# Substitutions in a minibinder against a bacterial MmcQ/YjbR family DNA-binding protein

Target sequence: MTPNDVRKLALSLPEAEEQAHFDKPSFRVRGKIFATLWEKEKRAVLKLSLEEQEAFVKLQPEVFAVTPWGHQGWTSVELARVDRALLGKLLVEAWRRIAPKRVVAAWDAAHPRAPAK

Starting binder: SAADEILEYLLRRANPRQRRFIRKATKYFKRNRPSISTQARIILLLFDIMRASREGNEEEAEELYKALEKLLQ

Predicted complex (target, then binder):
């Protein structure tokens, strides 16, 4: 994946908006951040649960890394190596955690969670 | 392996239905030796199932169980 692939996917989610977070692009719903892009480093930073962060860093340490804000779940993802479908699901889950519940429910109704056949 | 450690962690925190599916995932990993990408997708589904259950979202949980069952076939 590229940083622009992440940007397109993040902005496809309901009410997602791009805004600067310090000197990095960030993606937010109603001011709440769910992801940032480190474009030069070709990494995305997403908030995972602490349990998910520990699991994915353990499973693929060459893809997932703890950031300085990692005690809050902020996890760095190497875009050149990450599975596209996995990152897509993680990005949607990060958005789901902060988006209004009725917006999430409408989106979930239109996007069943079953894997492609 | 890292996947085995993660599945054991989830198993200790799971309700009986979740435990059944975690054990199915463990068997699937041993029998099929799926790619790391497939392992990661299955593990994420397990995390999502447990979250949906904690939030009381029964419809989401049922969709996630169906998705997991399909992957483990």
């Amino acid at each position: 994946m590229t940083p622009n692939d992440v940007r397109k996917l993040a902005l496809s989610l309901p009410e997602a908006e791009e805004q600067a977070h310090f000197d990095k692009p960030s993606f937010r719903v109603r001011g709440k951040i769910f992801a940032t892009l480190w474009e030069k480093e070709k990494r995305a930073v997403l908030k995972l649960s602490l349990e998910e962060q520990e699991a994915f860093v353990k499973l693929q340490p060459e893809v997932f890394a703890v950031t300085p804000w990692g005690h809050q779940g902020w996890t760095s993802v190497e875009l050149a190596r990450v599975d596209r479908a996995l990152l897509g699901k993680l990005l949607v889950e990060a958005w789901r955690r902060i988006a209004p519940k009725r917006v999430v429910a409408a989106w979930d109704a239109a996007h069943p969670r079953a894997p492609a056949k | 392996s890292a996947a085995d450690e993660i599945l054991e962690y989830l198993l200790r925190r799971a309700n009986p239905r979740q435990r059944r599916f975690i054990r199915k995932a463990t068997k699937y990993f041993k029998r099929n030796r799926p790619s790391i990408s497939t392992q990661a997708r299955i593990i994420l589904l397990l995390f999502d199932i447990m979250r949906a259950s904690r939030e009381g979202n029964e419809e989401e949980a049922e969709e996630l169980y169906k998705a997991l069952e399909k992957l483990l076939q």

All structures and binding effects described here are computed, and none has been measured.

## Helix 4 and the target's tail

The first step combines E60D and L71W, and the design ranks higher. On binder helix 4, E60 forms a salt bridge with target R113 and packs against it, but also lies near the like charge of target D108. The shorter aspartate keeps both charge interactions and loses the packing. Neither leucine nor tryptophan at binder position 71 touches the target consistently in this comparison, so the contacts leave the gain unexplained. Both substitutions enter the working design.

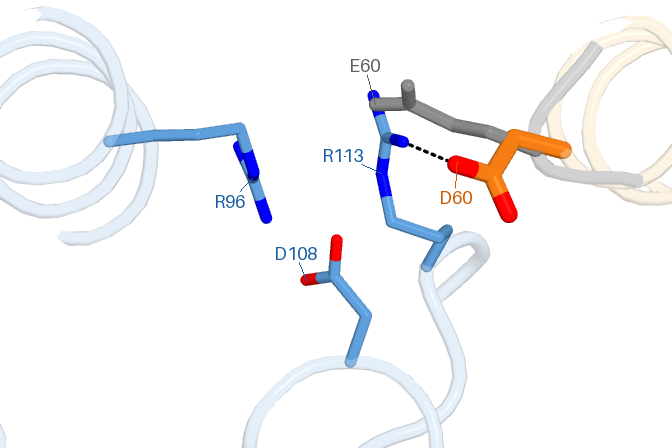
E60D with target R96, D108 and R113, showing the old side chain in gray, the new one in orange and target residues in blue. Only one of the repeated predictions is pictured each time, with dashes for its possible hydrogen bonds; a bond that most other predictions lack is treated as absent in the text.

D60V follows and is predicted to be beneficial. Valine gives up the salt bridge, packs against target R113 and puts no negative charge beside target D108. Binder E63 also gains a hydrogen bond to that arginine's backbone. Shedding the repulsion and restoring the packing appear to be worth more than the ion pair. V60 is carried forward.

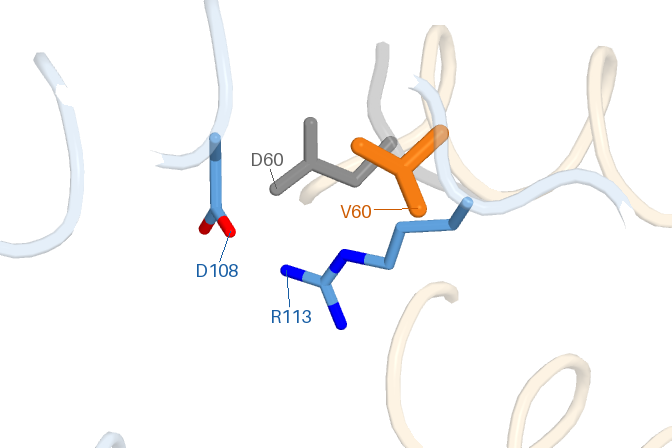
D60V with target D108 and R113.

## The contacts of helices 1 and 3

With A2G, the design ranks lower. On binder helix 1, A2 rests against target K58 and L59, which glycine hardly reaches. The missing methyl group probably matters, and glycine's flexibility may also loosen the start of the helix. Alanine stays.

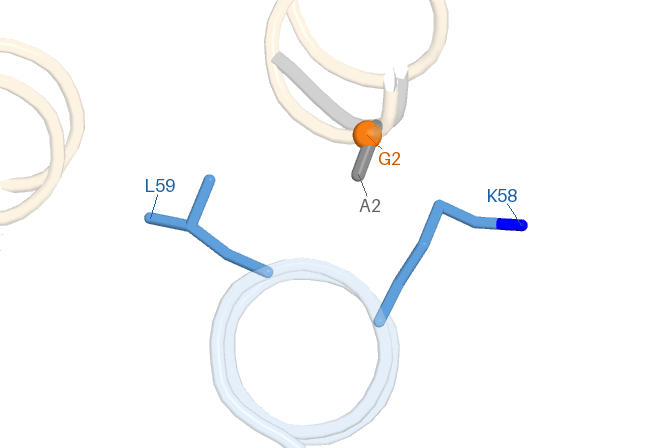
A2G with target K58 and L59.

L44F and R51E, both on binder helix 3, are together predicted to be harmful. L44 sits against target F56, L86, K89 and L90, and phenylalanine keeps these neighbors while extending to target E93. Binder R51 forms salt bridges with target E52 and E93, despite lying near target R97. Glutamate reverses that arrangement, pairing with the arginine and facing the acids. This looks like a poor trade, although the larger ring could contribute too. Neither substitution is kept.

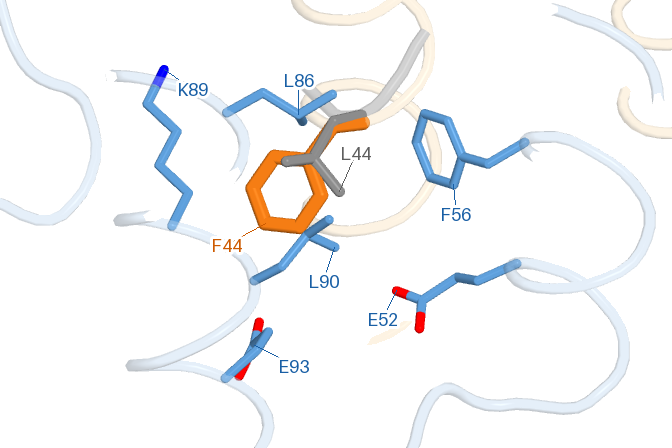
L44F with target E52, F56, L86, K89, L90 and E93.

Pairing R41Y with E63D ranks far worse and leaves the working design unchanged. Binder R41 packs against target D83 and L86 and forms a salt bridge with the aspartate, whereas tyrosine lies against target A85, L86 and K89. On helix 4, E63 touches target P112 and R113 and hydrogen-bonds to the latter's backbone. Aspartate, a methylene shorter, makes no lasting contact. Either lost polar interaction could account for the drop.

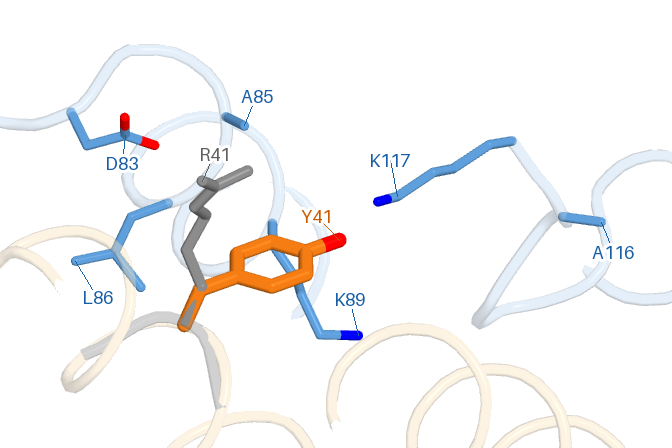
R41Y with target D83, A85, L86, K89, A116 and K117.

The next step, E5N with L64F, is predicted to be strongly deleterious. Asparagine cannot maintain the salt bridge from binder E5 to target K58 and falls out of steady contact. At binder position 64, phenylalanine lies against target R113 just as leucine does, adding bulk without a new partner. The broken bridge is the visible loss, but the ring may share responsibility. Both are dropped.

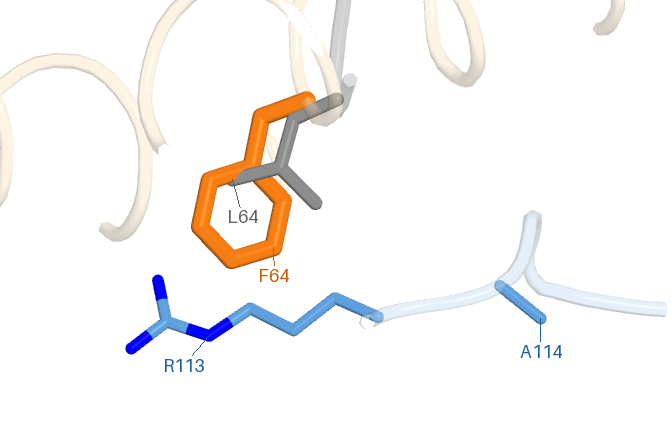
L64F with target R113 and A114.

## The middle of helix 3

I43L and L44I together rank far lower and are discarded. In the working design, binder I43 touches target F56, while L44 covers the mostly hydrophobic patch running from that ring to target L90. After the swap, the binder cannot be placed reliably on the target, so there are no new contacts to read. Since only the side-chain branching changes, the result suggests that shape matters here as well as hydrophobicity.

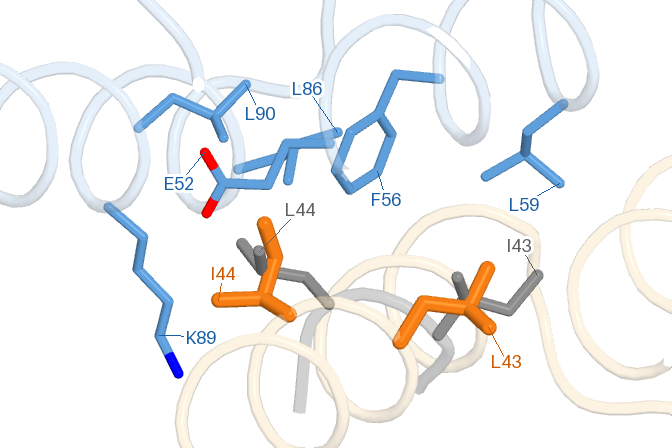
L44I and I43L with target E52, F56, L59, L86, K89 and L90.

R51V on its own is predicted to be very harmful. The binder's arginine reaches target E52 and E93, but valine is short and uncharged and finds no stable partner. Binder D48 picks up a salt bridge with target K89, evidently too little to compensate. This acidic part of the target seems to call for a long, positive side chain, and R51 remains.

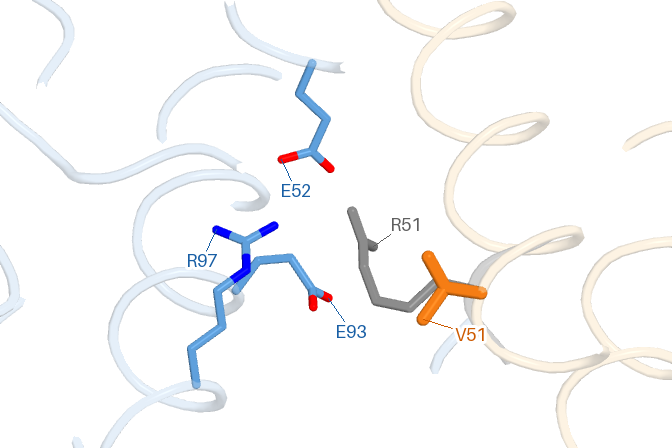
R51V with target E52, E93 and R97.

## Salt bridges and the packing beside them

The design ranks worse with E5T, so glutamate is retained. Threonine on binder helix 1 still touches target K58 but cannot form a salt bridge. With no second substitution involved, this points to the charge pairing as useful, and it fits the earlier result with asparagine.

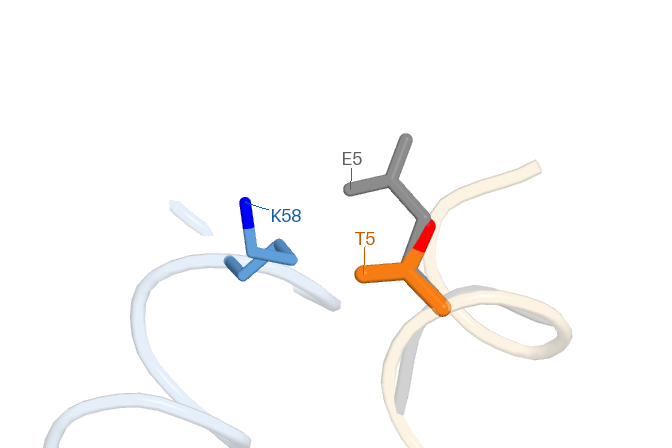
E5T with target K58.

Combining L44Y and R51I ranks much lower. Like phenylalanine, tyrosine keeps the partners of binder L44 and adds target E93. Isoleucine only grazes target E52, and the salt bridges of binder R51 are gone. Removing that arginine was already very costly by itself, so the tyrosine's own effect cannot be judged. Neither is adopted.

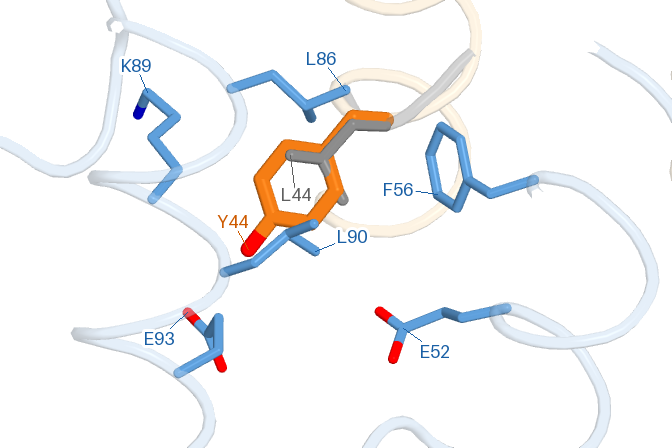
L44Y with target E52, F56, L86, K89, L90 and E93.

A40L is predicted to be highly deleterious. On binder helix 3, A40 sits against target F56, and leucine extends that contact to target L59, Q60 and L86. Meanwhile its neighbors let go: binder I36 leaves target L59, and binder I43 leaves target F56. The larger side chain probably props the helix away from a surface that alanine already fits, so A40 is kept.

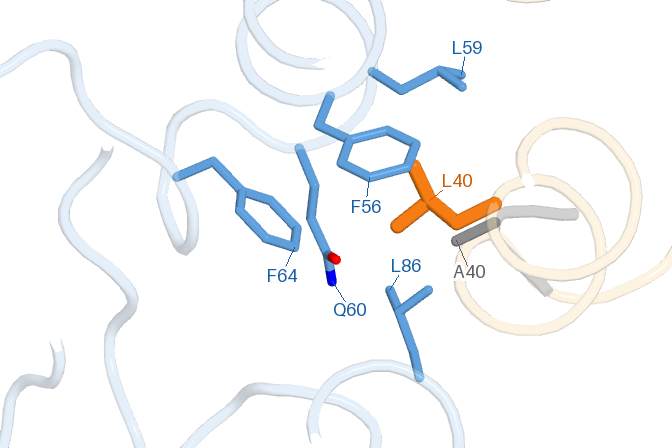
A40L with target F56, L59, Q60, F64 and L86.

R41I with E63V ranks lower and is set aside. At binder position 41, isoleucine preserves the packing on target L86 but loses the salt bridge to target D83. At binder position 63, valine merely brushes target R113, and its side chain cannot hydrogen-bond to the backbone. Again both polar interactions disappear together, so their contributions cannot be separated.

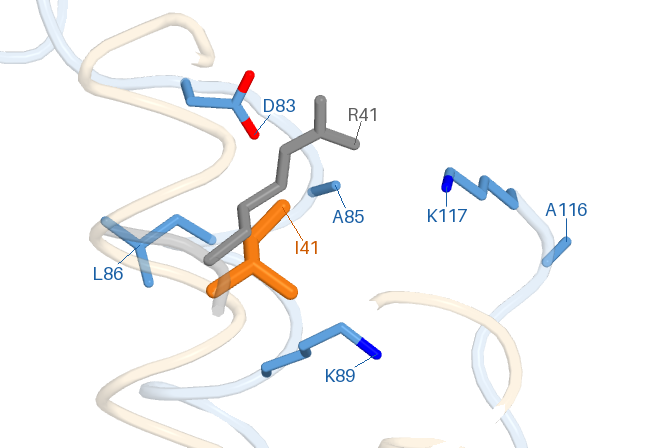
R41I with target D83, A85, L86, K89, A116 and K117.

## Helix 1 and the contacts with the tail

A2R and E63Q together are predicted to be neutral. Arginine keeps the packing of binder A2 on target K58 and L59 and adds a hydrogen bond to the leucine's backbone. Glutamine loses contact with target P112, but still packs on target R113 and bonds to its backbone. Reach and hydrogen bonding may therefore matter more than charge at binder position 63, though the two substitutions could be offsetting each other. The working design stays as it is.

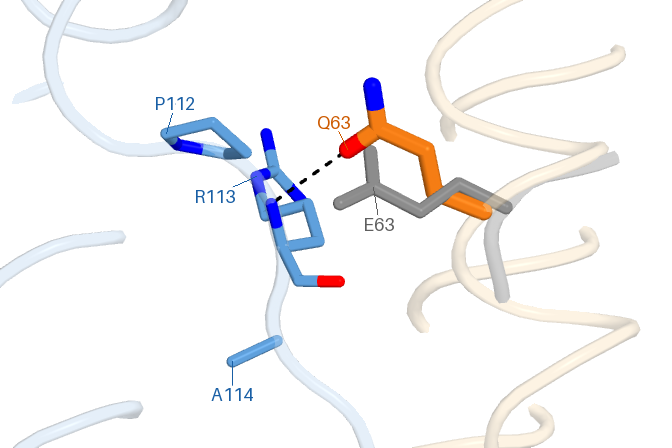
E63Q with target P112, R113 and A114.

L45I ranks about the same and is not taken up. From binder helix 3, both leucine and isoleucine lie against target P115. This contact with the tail apparently accepts either branching pattern.

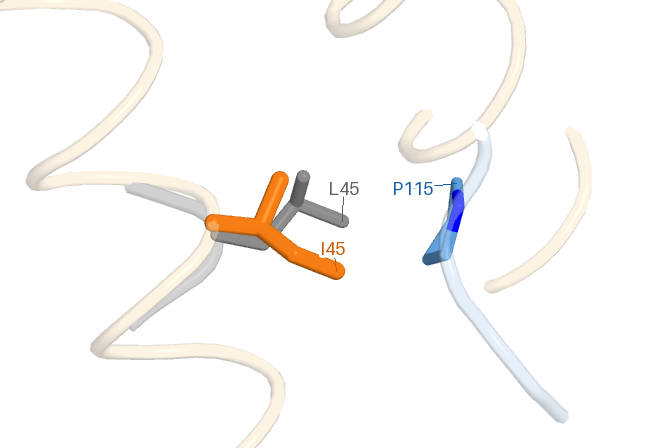
L45I with target P115.

## Side-chain size across the interface

A40V plus F47V ranks far worse, and both are rejected. Binder A40 had been resting on target F56, while the ring of binder F47 lay across target E51, E52 and A55. The variant yields no trustworthy binding arrangement. Crowding at position 40 would agree with the leucine result, but shrinking F47 also removes a broad packing surface, and either could be responsible.

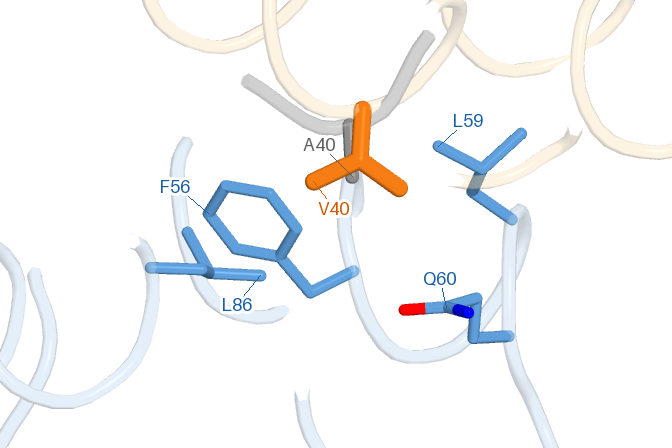
A40V with target F56, L59, Q60 and L86.

W71H is predicted to be harmless. In the working design, W71 near the end of binder helix 4 now lies against target P115 and K117, whereas histidine has no persistent contact. That packing therefore seems to contribute little. With nothing gained, tryptophan stays.

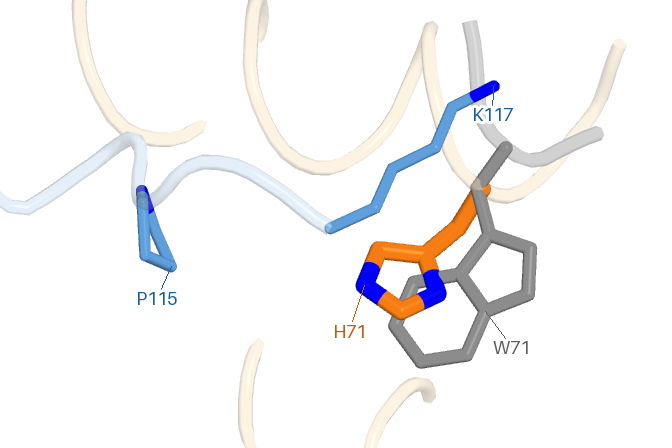
W71H with target P115 and K117.

With I6S, the design ranks much worse. Binder I6 packs against target A55, K58 and L59. Serine keeps only the alanine, gaining a hydrogen bond to its backbone, and the nearby salt bridge from binder E5 to target K58 disappears. The isoleucine probably seats helix 1 in a way that a small polar side chain cannot, and it is retained.

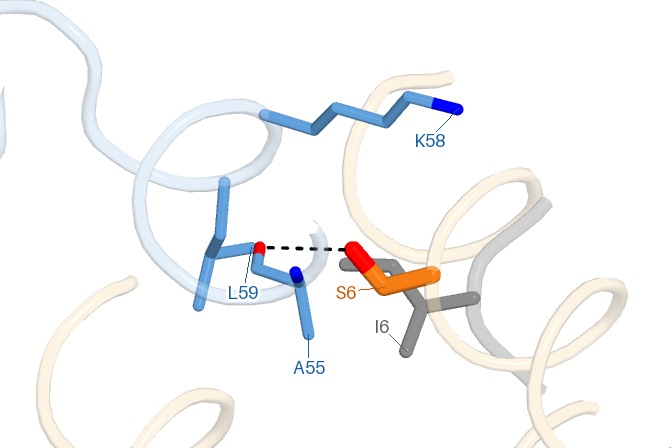
I6S with target A55, K58 and L59.

## What the target wants from a binder

The best design carries E60V and L71W relative to the start. It ranks far higher than the starting binder, and its interface is predicted with confidence.

Final binder: SAADEILEYLLRRANPRQRRFIRKATKYFKRNRPSISTQARIILLLFDIMRASREGNEEVAEELYKALEKWLQ

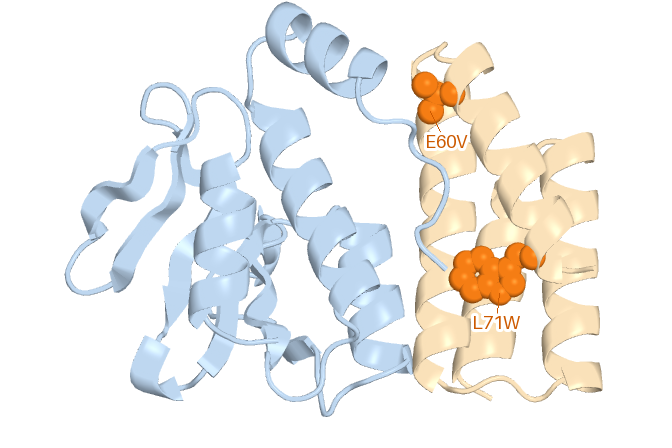
The final complex, with the target in pale blue, the binder in pale orange and side chains that differ from the start as orange spheres.

The predictions favor a closely fitted hydrophobic center. The binder needs a substantial nonpolar side chain at position 6, against target A55, K58 and L59, and a small one at position 40, against target F56. Binder I43, L44 and F47 also seem best preserved, although they were changed only in pairs.

Around that center, the predictions favor a long, positive side chain at binder position 51 for target E52 and E93, and an acid at binder position 5 for target K58. Paired substitutions give weaker support for binder R41 opposite target D83, and for glutamate or glutamine at binder position 63 to reach the backbone of target R113. At binder position 60, valine is preferred to an acid lying near target D108.

Binder positions 45 and 71 tolerate the alternatives tried, and position 2 appears to accept arginine but fares worse with glycine. The changes to avoid are added bulk at position 40, a small polar residue at position 6 and loss of the salt bridges at positions 5 and 51.